Client: The binder covers a mostly loop-built surface on the ferredoxin component of carbazole 1,9a-dioxygenase from Sphingomonadales.

The target: MTRHRLATLDDVPETGSKAFDVDGRSVLVCRSSAGVFAIENMCSHAYALLEGGKVKGPYIFCPLHGIRFNMRDGTPNGTLTKKPIAVYETELIGDEIYADIPND

The starting antibody Fv, numbered sequentially along each chain: VH: QVQLVQSGAEVKKPGASVKVSCKGSGYTFNRIVIHWVRQAPGQRLEWIGEIDPEYGETKYNQKFKGRVTLTVDISASTAYMELSSLRSEDTAVYYCARMEFISREFPFGIWGQGTLVTVSS VL: DVVMTQSPLSLPVTPGEPASISCRSSQSSLNKYFNKNINWYLQKPGQSPQLLIYGVSNRFSGVPDRFSGSGSGTDFTLKISRVEAEDVGVYYCMQILPHSITFGQGTKVEIK

Predicted starting complex, target first:
Amino acid sequence: MTRHRLATLDDVPETGSKAFDVDGRSVLVCRSSAGVFAIENMCSHAYALLEGGKVKGPYIFCPLHGIRFNMRDGTPNGTLTKKPIAVYETELIGDEIYADIPND
Amino acid sequence: QVQLVQSGAEVKKPGASVKVSCKGSGYTFNRIVIHWVRQAPGQRLEWIGEIDPEYGETKYNQKFKGRVTLTVDISASTAYMELSSLRSEDTAVYYCARMEFISREFPFGIWGQGTLVTVSS
Amino acid sequence: DVVMTQSPLSLPVTPGEPASISCRSSQSSLNKYFNKNINWYLQKPGQSPQLLIYGVSNRFSGVPDRFSGSGSGTDFTLKISRVEAEDVGVYYCMQILPHSITFGQGTKVEIK
Repeated sequence: MTRHRLATLDDVPETGSKAFDVDGRSVLVCRSSAGVFAIENMCSHAYALLEGGKVKGPYIFCPLHGIRFNMRDGTPNGTLTKKPIAVYETELIGDEIYADIPND
Repeated sequence: QVQLVQSGAEVKKPGASVKVSCKGSGYTFNRIVIHWVRQAPGQRLEWIGEIDPEYGETKYNQKFKGRVTLTVDISASTAYMELSSLRSEDTAVYYCARMEFISREFPFGIWGQGTLVTVSS
Repeated sequence: DVVMTQSPLSLPVTPGEPASISCRSSQSSLNKYFNKNINWYLQKPGQSPQLLIYGVSNRFSGVPDRFSGSGSGTDFTLKISRVEAEDVGVYYCMQILPHSITFGQGTKVEIK
């Protein structure tokens, strides 16, 4: 794990998301009423980006089939997939967003 | 080093089945989706399907659905592709490859060496 | 279904000269959820395919900077700025679709 400075708060919509490249890995930073999250930018059910999916509370919804992922633990709801998405530990220091990203 | 090592060449008669193995090493096997791709002589690469080793979830090219089964043995770090009801047009080199979208975005960054399957009467 | 069409299918080149290979997807609307889904592979004679370019334009680790990828929508291009003898082989474009993967026909690059 390496800590990366991803963005400032102003770089990410107050209710929404934006992707950032971290050493060839697409990391999606999401903001909502539930806080700031850093997650994998790919739905686990289909090859579709999560960026631009609806963000509500601790959840993001895949734009393709609407699978709901819990951004705290990566778990999907429903029956289309049991595979979670990766969730990265985040920290907000001032207005700077940091996340712990795997080295491999 | 990360490797995918496949089983050896097979010669089969029409109507038989073949099971090709793909052993992964140098990485955490259950964290990476394994895909299967074939190439008939003089033809393009053709995607067969994929399997997530940890969750057992599969996707198949509809062309092969009903004749192909993808499985894994996590304890052996090995994926398998079984193709049944073989025909002469199934003669091809069969490859496994890693899809790294869960950890890295390198589609098919690592390939097995290929397994020639020959189907002849 | 989505078809990937490469042009040319055969590309004889003189060493030191540039080469360009195009790849066209039959339907761009199927990629709206993952529009950087084009990848390029080289299969050298007698070898497995190897990744050259991922996500339209990113060079894979160890790939020389003479290789570059570009494109958007339905039209994508692989360029080799100065062809070398070790660049011979068959080049494939590949598109990641939501539930499937599709390769182009291949472009055979050979030294003339």

Consultant: Both chains surround target Tyr47, while the second heavy-chain loop meets target Thr81 through Pro84. All structures and binding changes here are computed, not measured.

Client: Heavy-chain Glu105→Val + light-chain Phe34→Ser + light-chain Tyr54→Arg: keep or toss?

Consultant: Toss; predicted binding worsens sharply, with no reliable pose. Light-chain Phe34 rests against target Met42 and Leu49, while the other two positions contribute little contact, so losing that hydrophobic ring is a plausible cause.

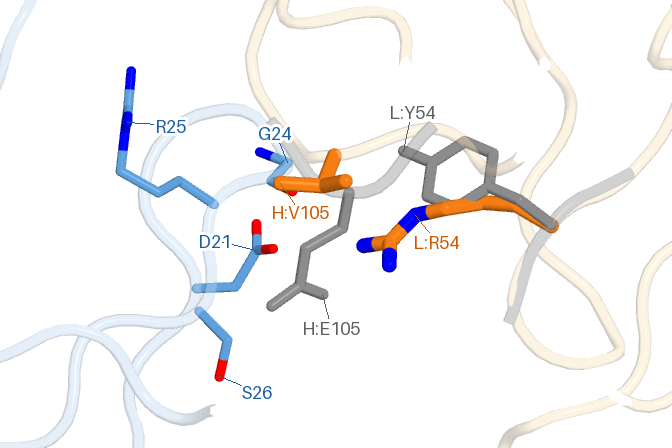
Heavy-chain Glu105→Val + light-chain Tyr54→Arg near target Asp21 and Gly24, with old side chains gray, new ones orange and target residues blue. Only one of the repeated predictions is pictured each time, with dashes for its possible hydrogen bonds; only those that persist from model to model count as bonds in the text.

Client: Is heavy-chain Phe101→Arg + Pro107→Phe a gain-of-binding variant?

Consultant: Yes, it gains predicted binding and becomes the best design so far. Arginine gives up phenylalanine's contact with target Tyr47, keeps Met42 and forms a salt bridge with Glu40. Heavy-chain position 107 has no steady contact either way, but the pose shifts, bringing heavy-chain Ser103, Arg104 and Phe106 onto the target. Charge pairing, loop reshaping or both could be responsible.

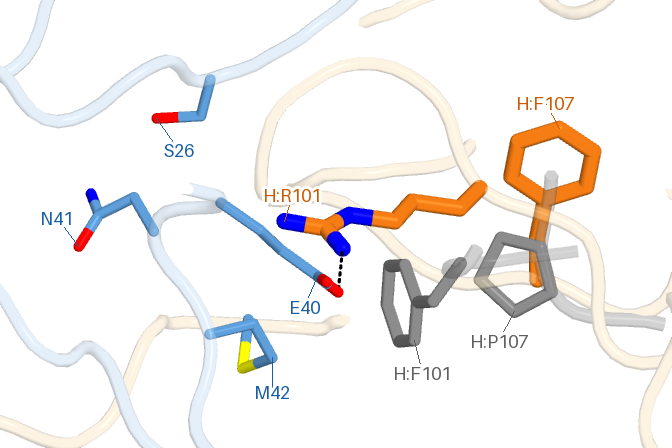
Heavy-chain Phe101→Arg + Pro107→Phe near target Glu40 and Met42.

Client: Weaker or stronger: that design with light-chain Tyr33→Leu + Pro98→Tyr?

Consultant: Weaker, as modelled. Leucine still touches target Pro63 but loses Gly52 and the backbone hydrogen bond to Leu49. The new tyrosine preserves proline's contacts. Elsewhere, heavy-chain Arg31 loses its salt bridge with target Asp104, so the cost may be distributed.

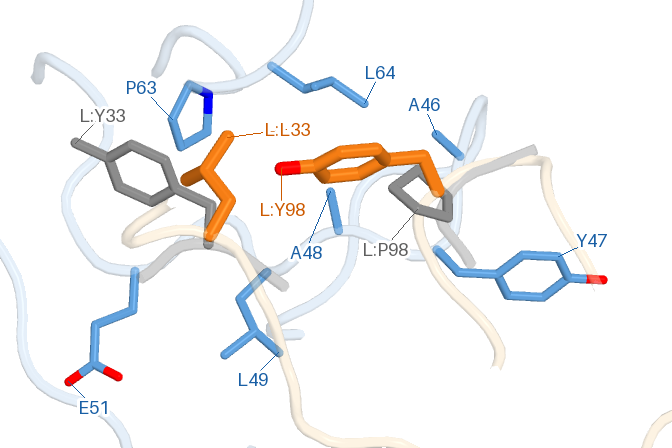
Light-chain Tyr33→Leu + Pro98→Tyr near target Tyr47, Leu49 and Pro63.

Client: Rate heavy-chain Glu50→Met + light-chain Asn31→Trp for binding.

Consultant: Very harmful, by prediction, and no dependable pose emerges. Methionine cannot reproduce glutamate's hydrogen bond to target Tyr47. Tryptophan also adds bulk where asparagine only grazes target Leu64, so either could contribute.

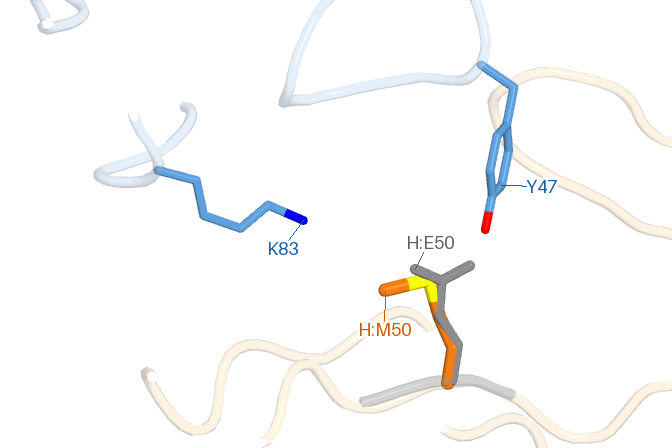
Heavy-chain Glu50→Met near target Tyr47 and Lys83.

Client: Suppose someone swaps in heavy-chain Glu50→Met + heavy-chain Phe106→Tyr + light-chain Tyr33→Arg. An upgrade?

Consultant: No, a large predicted downgrade, without a settled pose. The glutamate that bonds to target Tyr47 is again missing, a shared suspect with the previous trial. However, the rings against target Met42 and Pro63 change too.

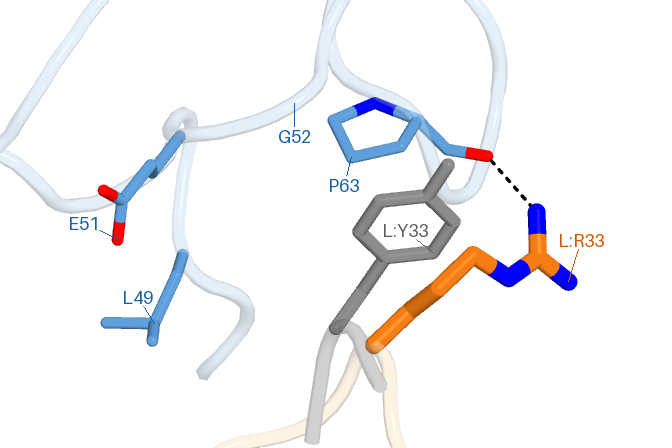
Light-chain Tyr33→Arg near target Leu49 and Pro63.

Client: Heavy-chain Glu57→Leu + light-chain Tyr33→Thr + light-chain Pro98→Arg: keep or toss?

Consultant: Toss; computed binding falls steeply and the pose is uncertain. Glutamate hydrogen-bonds to target Thr81 and the Lys82 backbone, which leucine's side chain cannot do. The light-chain mutations may also disturb backbone pairing with target Leu49 and Tyr47.

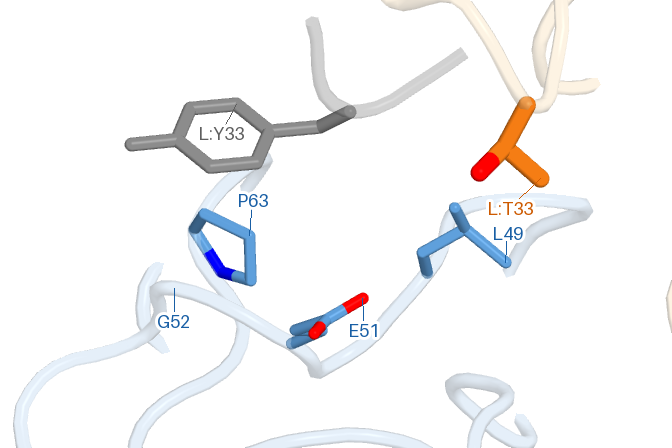
Light-chain Tyr33→Thr near target Leu49, Gly52 and Pro63.

Client: Should heavy-chain Asp52→Tyr + Ser103→Thr count as a gain?

Consultant: No, it loses predicted binding. Tyrosine still touches target Lys83 but forfeits aspartate's salt bridge. Threonine keeps the backbone bond to target Gly24 and adds packing there and on Asp21. The bridge to target Asp104 also disappears, so lost charge pairing probably outweighs added packing.

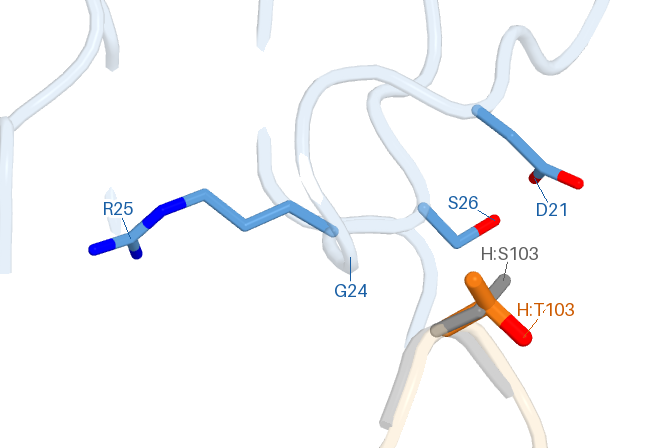
Heavy-chain Ser103→Thr near target Asp21 and Gly24.

Client: Weaker or stronger with heavy-chain Asp52→Thr + heavy-chain Arg104→Gly + light-chain Tyr33→Phe?

Consultant: Predicted weaker. Threonine replaces the salt bridge to target Lys83 with a hydrogen bond. Glycine loses arginine's bridge to target Glu51 and its packing on Leu49, and the Asp104 bridge goes too. Phenylalanine retains the backbone bond to target Leu49, making the lost charges likelier culprits.

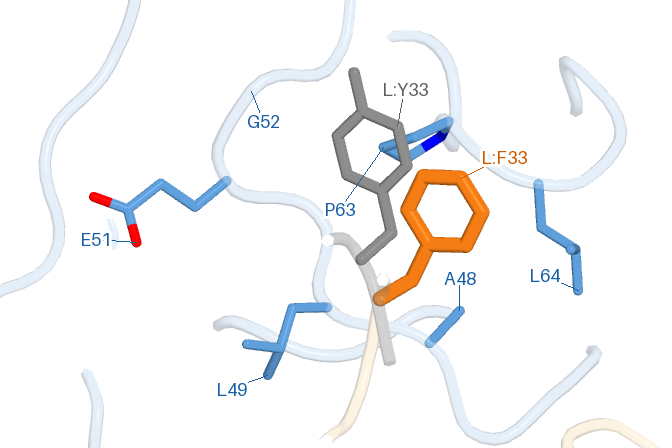
Light-chain Tyr33→Phe near target Ala48, Leu49 and Pro63.

Client: How would you rate heavy-chain Tyr55→Phe + light-chain Ile96→Asn?

Consultant: Very harmful to expected binding, with no trustworthy pose. Phenylalanine preserves the ring that lies against target Lys83 and Pro84, whereas asparagine puts a polar group where isoleucine meets Tyr47. The latter looks more disruptive, though this trial cannot separate them.

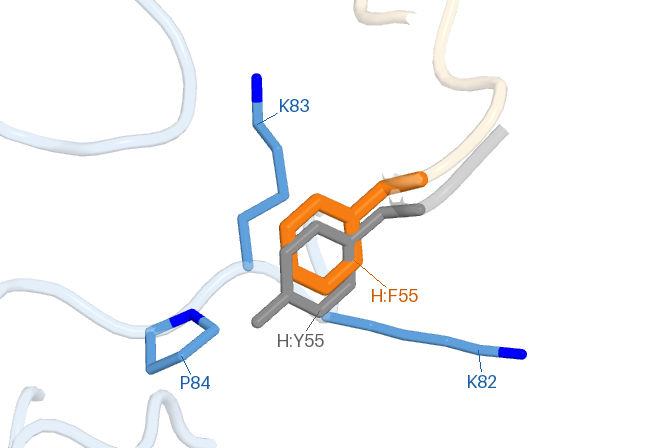
Heavy-chain Tyr55→Phe near target Lys83 and Pro84.

Client: Would heavy-chain Tyr55→Pro + light-chain Leu97→Tyr be an upgrade?

Consultant: No, a steep modelled downgrade, leaving the pose unresolved. Proline removes the aromatic surface against target Lys83 and Pro84 and may bend the loop. The new tyrosine could crowd target Tyr47, which leucine only brushes.

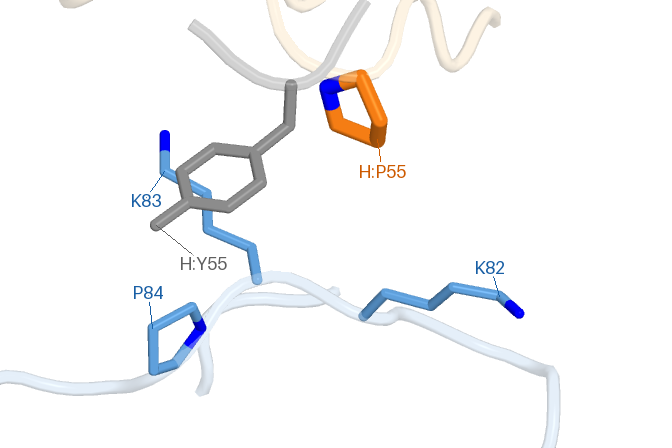
Heavy-chain Tyr55→Pro near target Lys82, Lys83 and Pro84.

Client: Keep or toss heavy-chain Glu57→Arg + Arg101→Asn + Ile102→Glu?

Consultant: Toss; predicted binding is far worse, with no convincing pose. Arginine brings positive charge beside target Lys83, and asparagine cannot form the salt bridge to Glu40. Both look unfavorable, while the original isoleucine hardly reaches target Gly24.

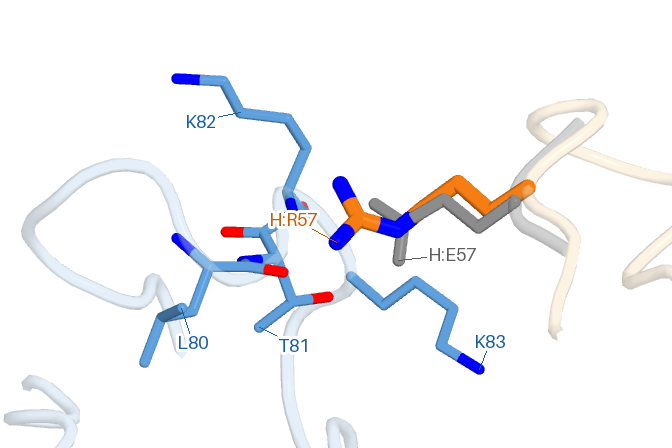
Heavy-chain Glu57→Arg near target Thr81 and Lys83.

Client: Does light-chain Phe34→Leu + Ile96→Met + Pro98→Gln gain binding?

Consultant: No, it is predicted to lose binding. Leucine picks up target Leu64, and methionine maintains contact with Tyr47. Glutamine keeps target Leu64 but loses the backbone bond to Tyr47, which may explain the decline.

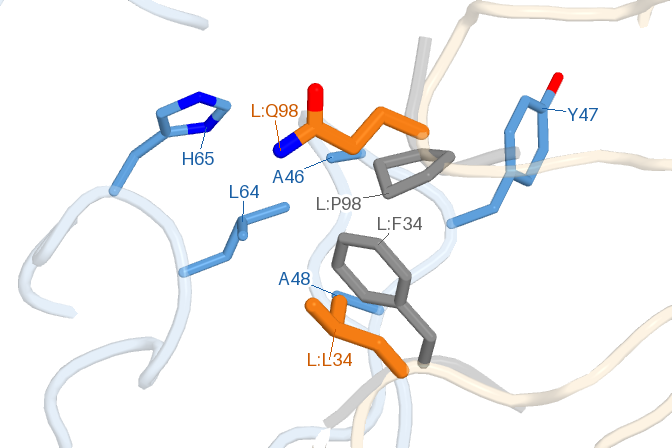
Light-chain Pro98→Gln + Phe34→Leu near target Tyr47 and Leu64.

Client: Weaker or stronger: heavy-chain Arg101→Met + heavy-chain Ser103→Gly + light-chain His99→Asp?

Consultant: Weaker, by prediction. Methionine loses both the bridge to target Glu40 and the packing on Met42, a plausible cost. Glycine preserves the backbone bond to target Gly24. Aspartate only skims target Ala46 and His65, where histidine sits closely.

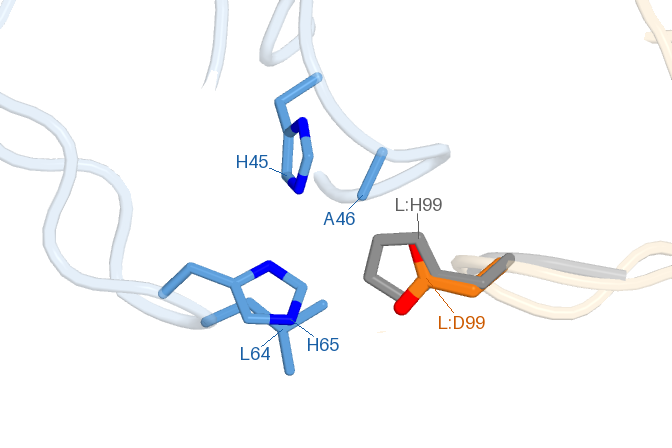
Light-chain His99→Asp near target His45, Ala46 and His65.

Client: Rate heavy-chain Phe106→Tyr + light-chain Ile96→Val + light-chain His99→Asp.

Consultant: Beneficial, the predictions suggest, and all three carry forward. Tyrosine keeps target Met42 and Tyr47, valine keeps Tyr47, and aspartate now trades histidine's packing for a hydrogen bond to target His65. Heavy-chain His35, Tyr55 and Lys59 also gain packing. The same aspartate appears in the previous trial, so its value may depend on its neighbors.

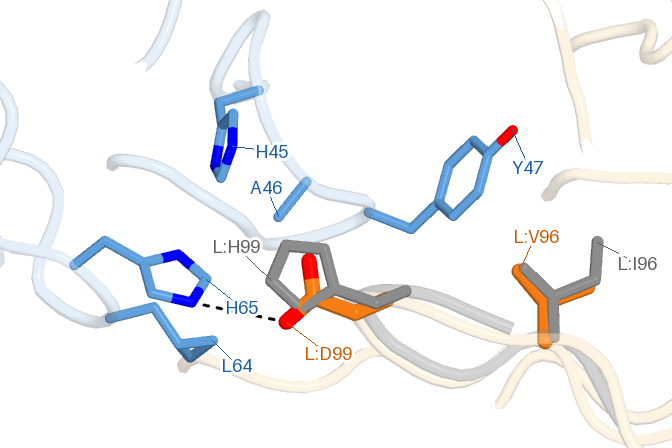
Light-chain His99→Asp + Ile96→Val near target Tyr47 and His65.

Client: Suppose heavy-chain Val33→Ile + Glu54→Lys + Tyr106→Leu goes in. An upgrade?

Consultant: Yes, a predicted upgrade, making this the best design so far. Isoleucine grazes target Lys83 as well as Tyr47, and neither glutamate nor lysine makes steady contact. Leucine holds target Tyr47 but releases Met42. These contacts do not explain the gain.

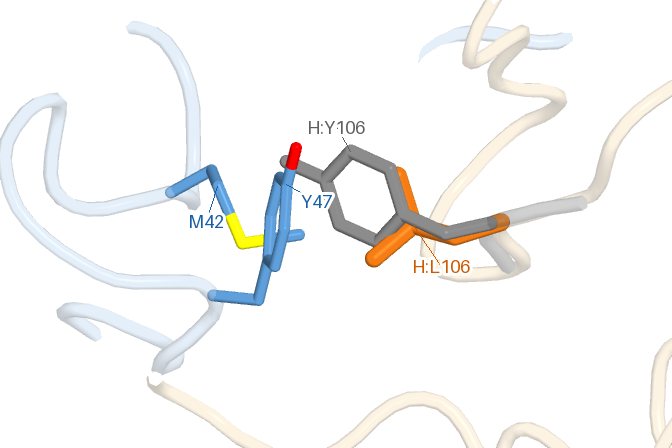
Heavy-chain Tyr106→Leu near target Met42 and Tyr47.

Client: Heavy-chain Ile33→Ser + Tyr55→Asp + Leu106→Ala: keep or toss?

Consultant: Toss; modelled binding drops greatly, and no clear pose remains. All three side chains shrink, probably stripping packing from target Tyr47, Lys83 and Pro84. Any attraction between aspartate and target Lys83 apparently fails to compensate.

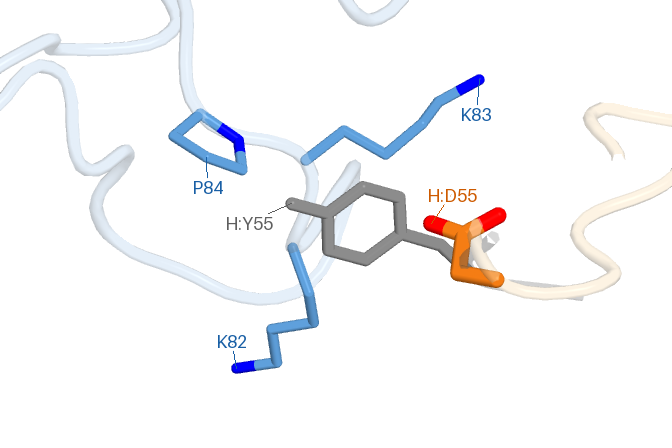
Heavy-chain Tyr55→Asp near target Lys83 and Pro84.

Client: Is heavy-chain Arg31→Tyr + Glu50→Asn + Glu57→Gly a gain-of-binding variant?

Consultant: No, the predicted loss is large. Tyrosine loses the salt bridge to target Asp104, asparagine loses the hydrogen bond to Tyr47, and glycine abandons Thr81 through Lys83. Removing three polar anchors together probably accounts for it.

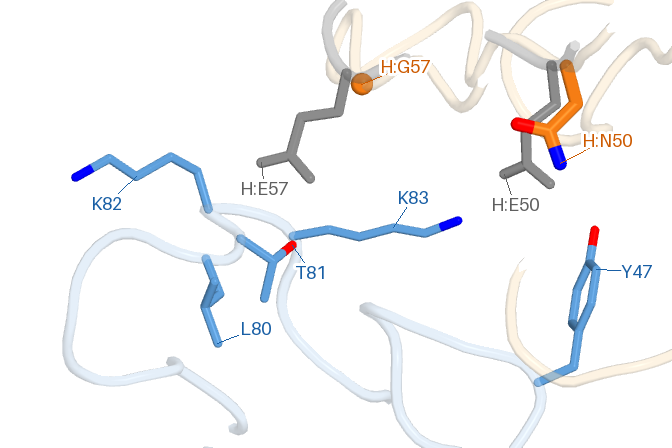
Heavy-chain Glu57→Gly + Glu50→Asn near target Tyr47, Thr81 and Lys83.

Client: Which design comes out best overall?

Consultant: The one carrying heavy-chain Val33→Ile + Glu54→Lys + Phe101→Arg + Phe106→Leu + Pro107→Phe and light-chain Ile96→Val + His99→Asp. It is predicted to bind far better than the start, with a confidently modelled interface.

Its sequence: VH: QVQLVQSGAEVKKPGASVKVSCKGSGYTFNRIIIHWVRQAPGQRLEWIGEIDPKYGETKYNQKFKGRVTLTVDISASTAYMELSSLRSEDTAVYYCARMERISRELFFGIWGQGTLVTVSS VL: DVVMTQSPLSLPVTPGEPASISCRSSQSSLNKYFNKNINWYLQKPGQSPQLLIYGVSNRFSGVPDRFSGSGSGTDFTLKISRVEAEDVGVYYCMQVLPDSITFGQGTKVEIK

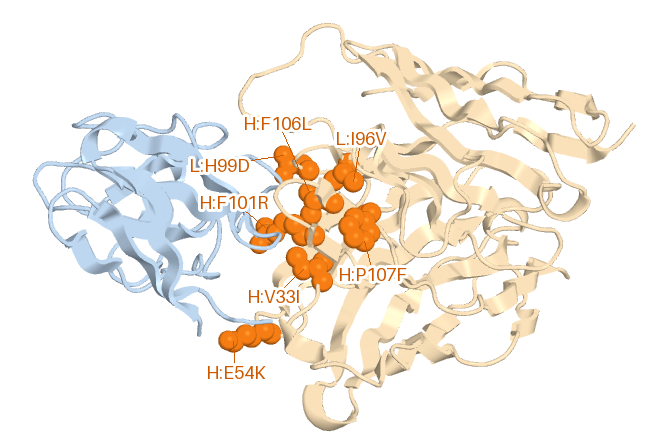
The whole final complex, with the target pale blue, the binder pale orange and side chains that differ from the start as orange spheres.

Client: What does this target want from a binder?

Consultant: The predictions favor enclosing target Tyr47, with hydrogen bonds from heavy-chain His35 and Glu50 and hydrophobic packing from heavy-chain Met99, heavy-chain Leu106 and light-chain Val96. Light-chain Pro98 and Tyr33 pair with the backbone of target Tyr47 and Leu49.

Around that center, they favor complementary charges: heavy-chain Asp52 against target Lys83, and heavy-chain Arg101, Arg104 and Arg31 against target Glu40, Glu51 and Asp104, respectively. Heavy-chain Glu57 supplies hydrogen bonds, and heavy-chain Tyr55 a broad ring, along target Thr81 through Pro84.

Because every trial combines mutations, individual roles remain inferences. Still, the predictions argue against neutralizing those salt bridges, replacing heavy-chain Glu50 or Glu57, disturbing the backbone pairing, or making the hydrophobic wall around target Tyr47 strongly polar or very small.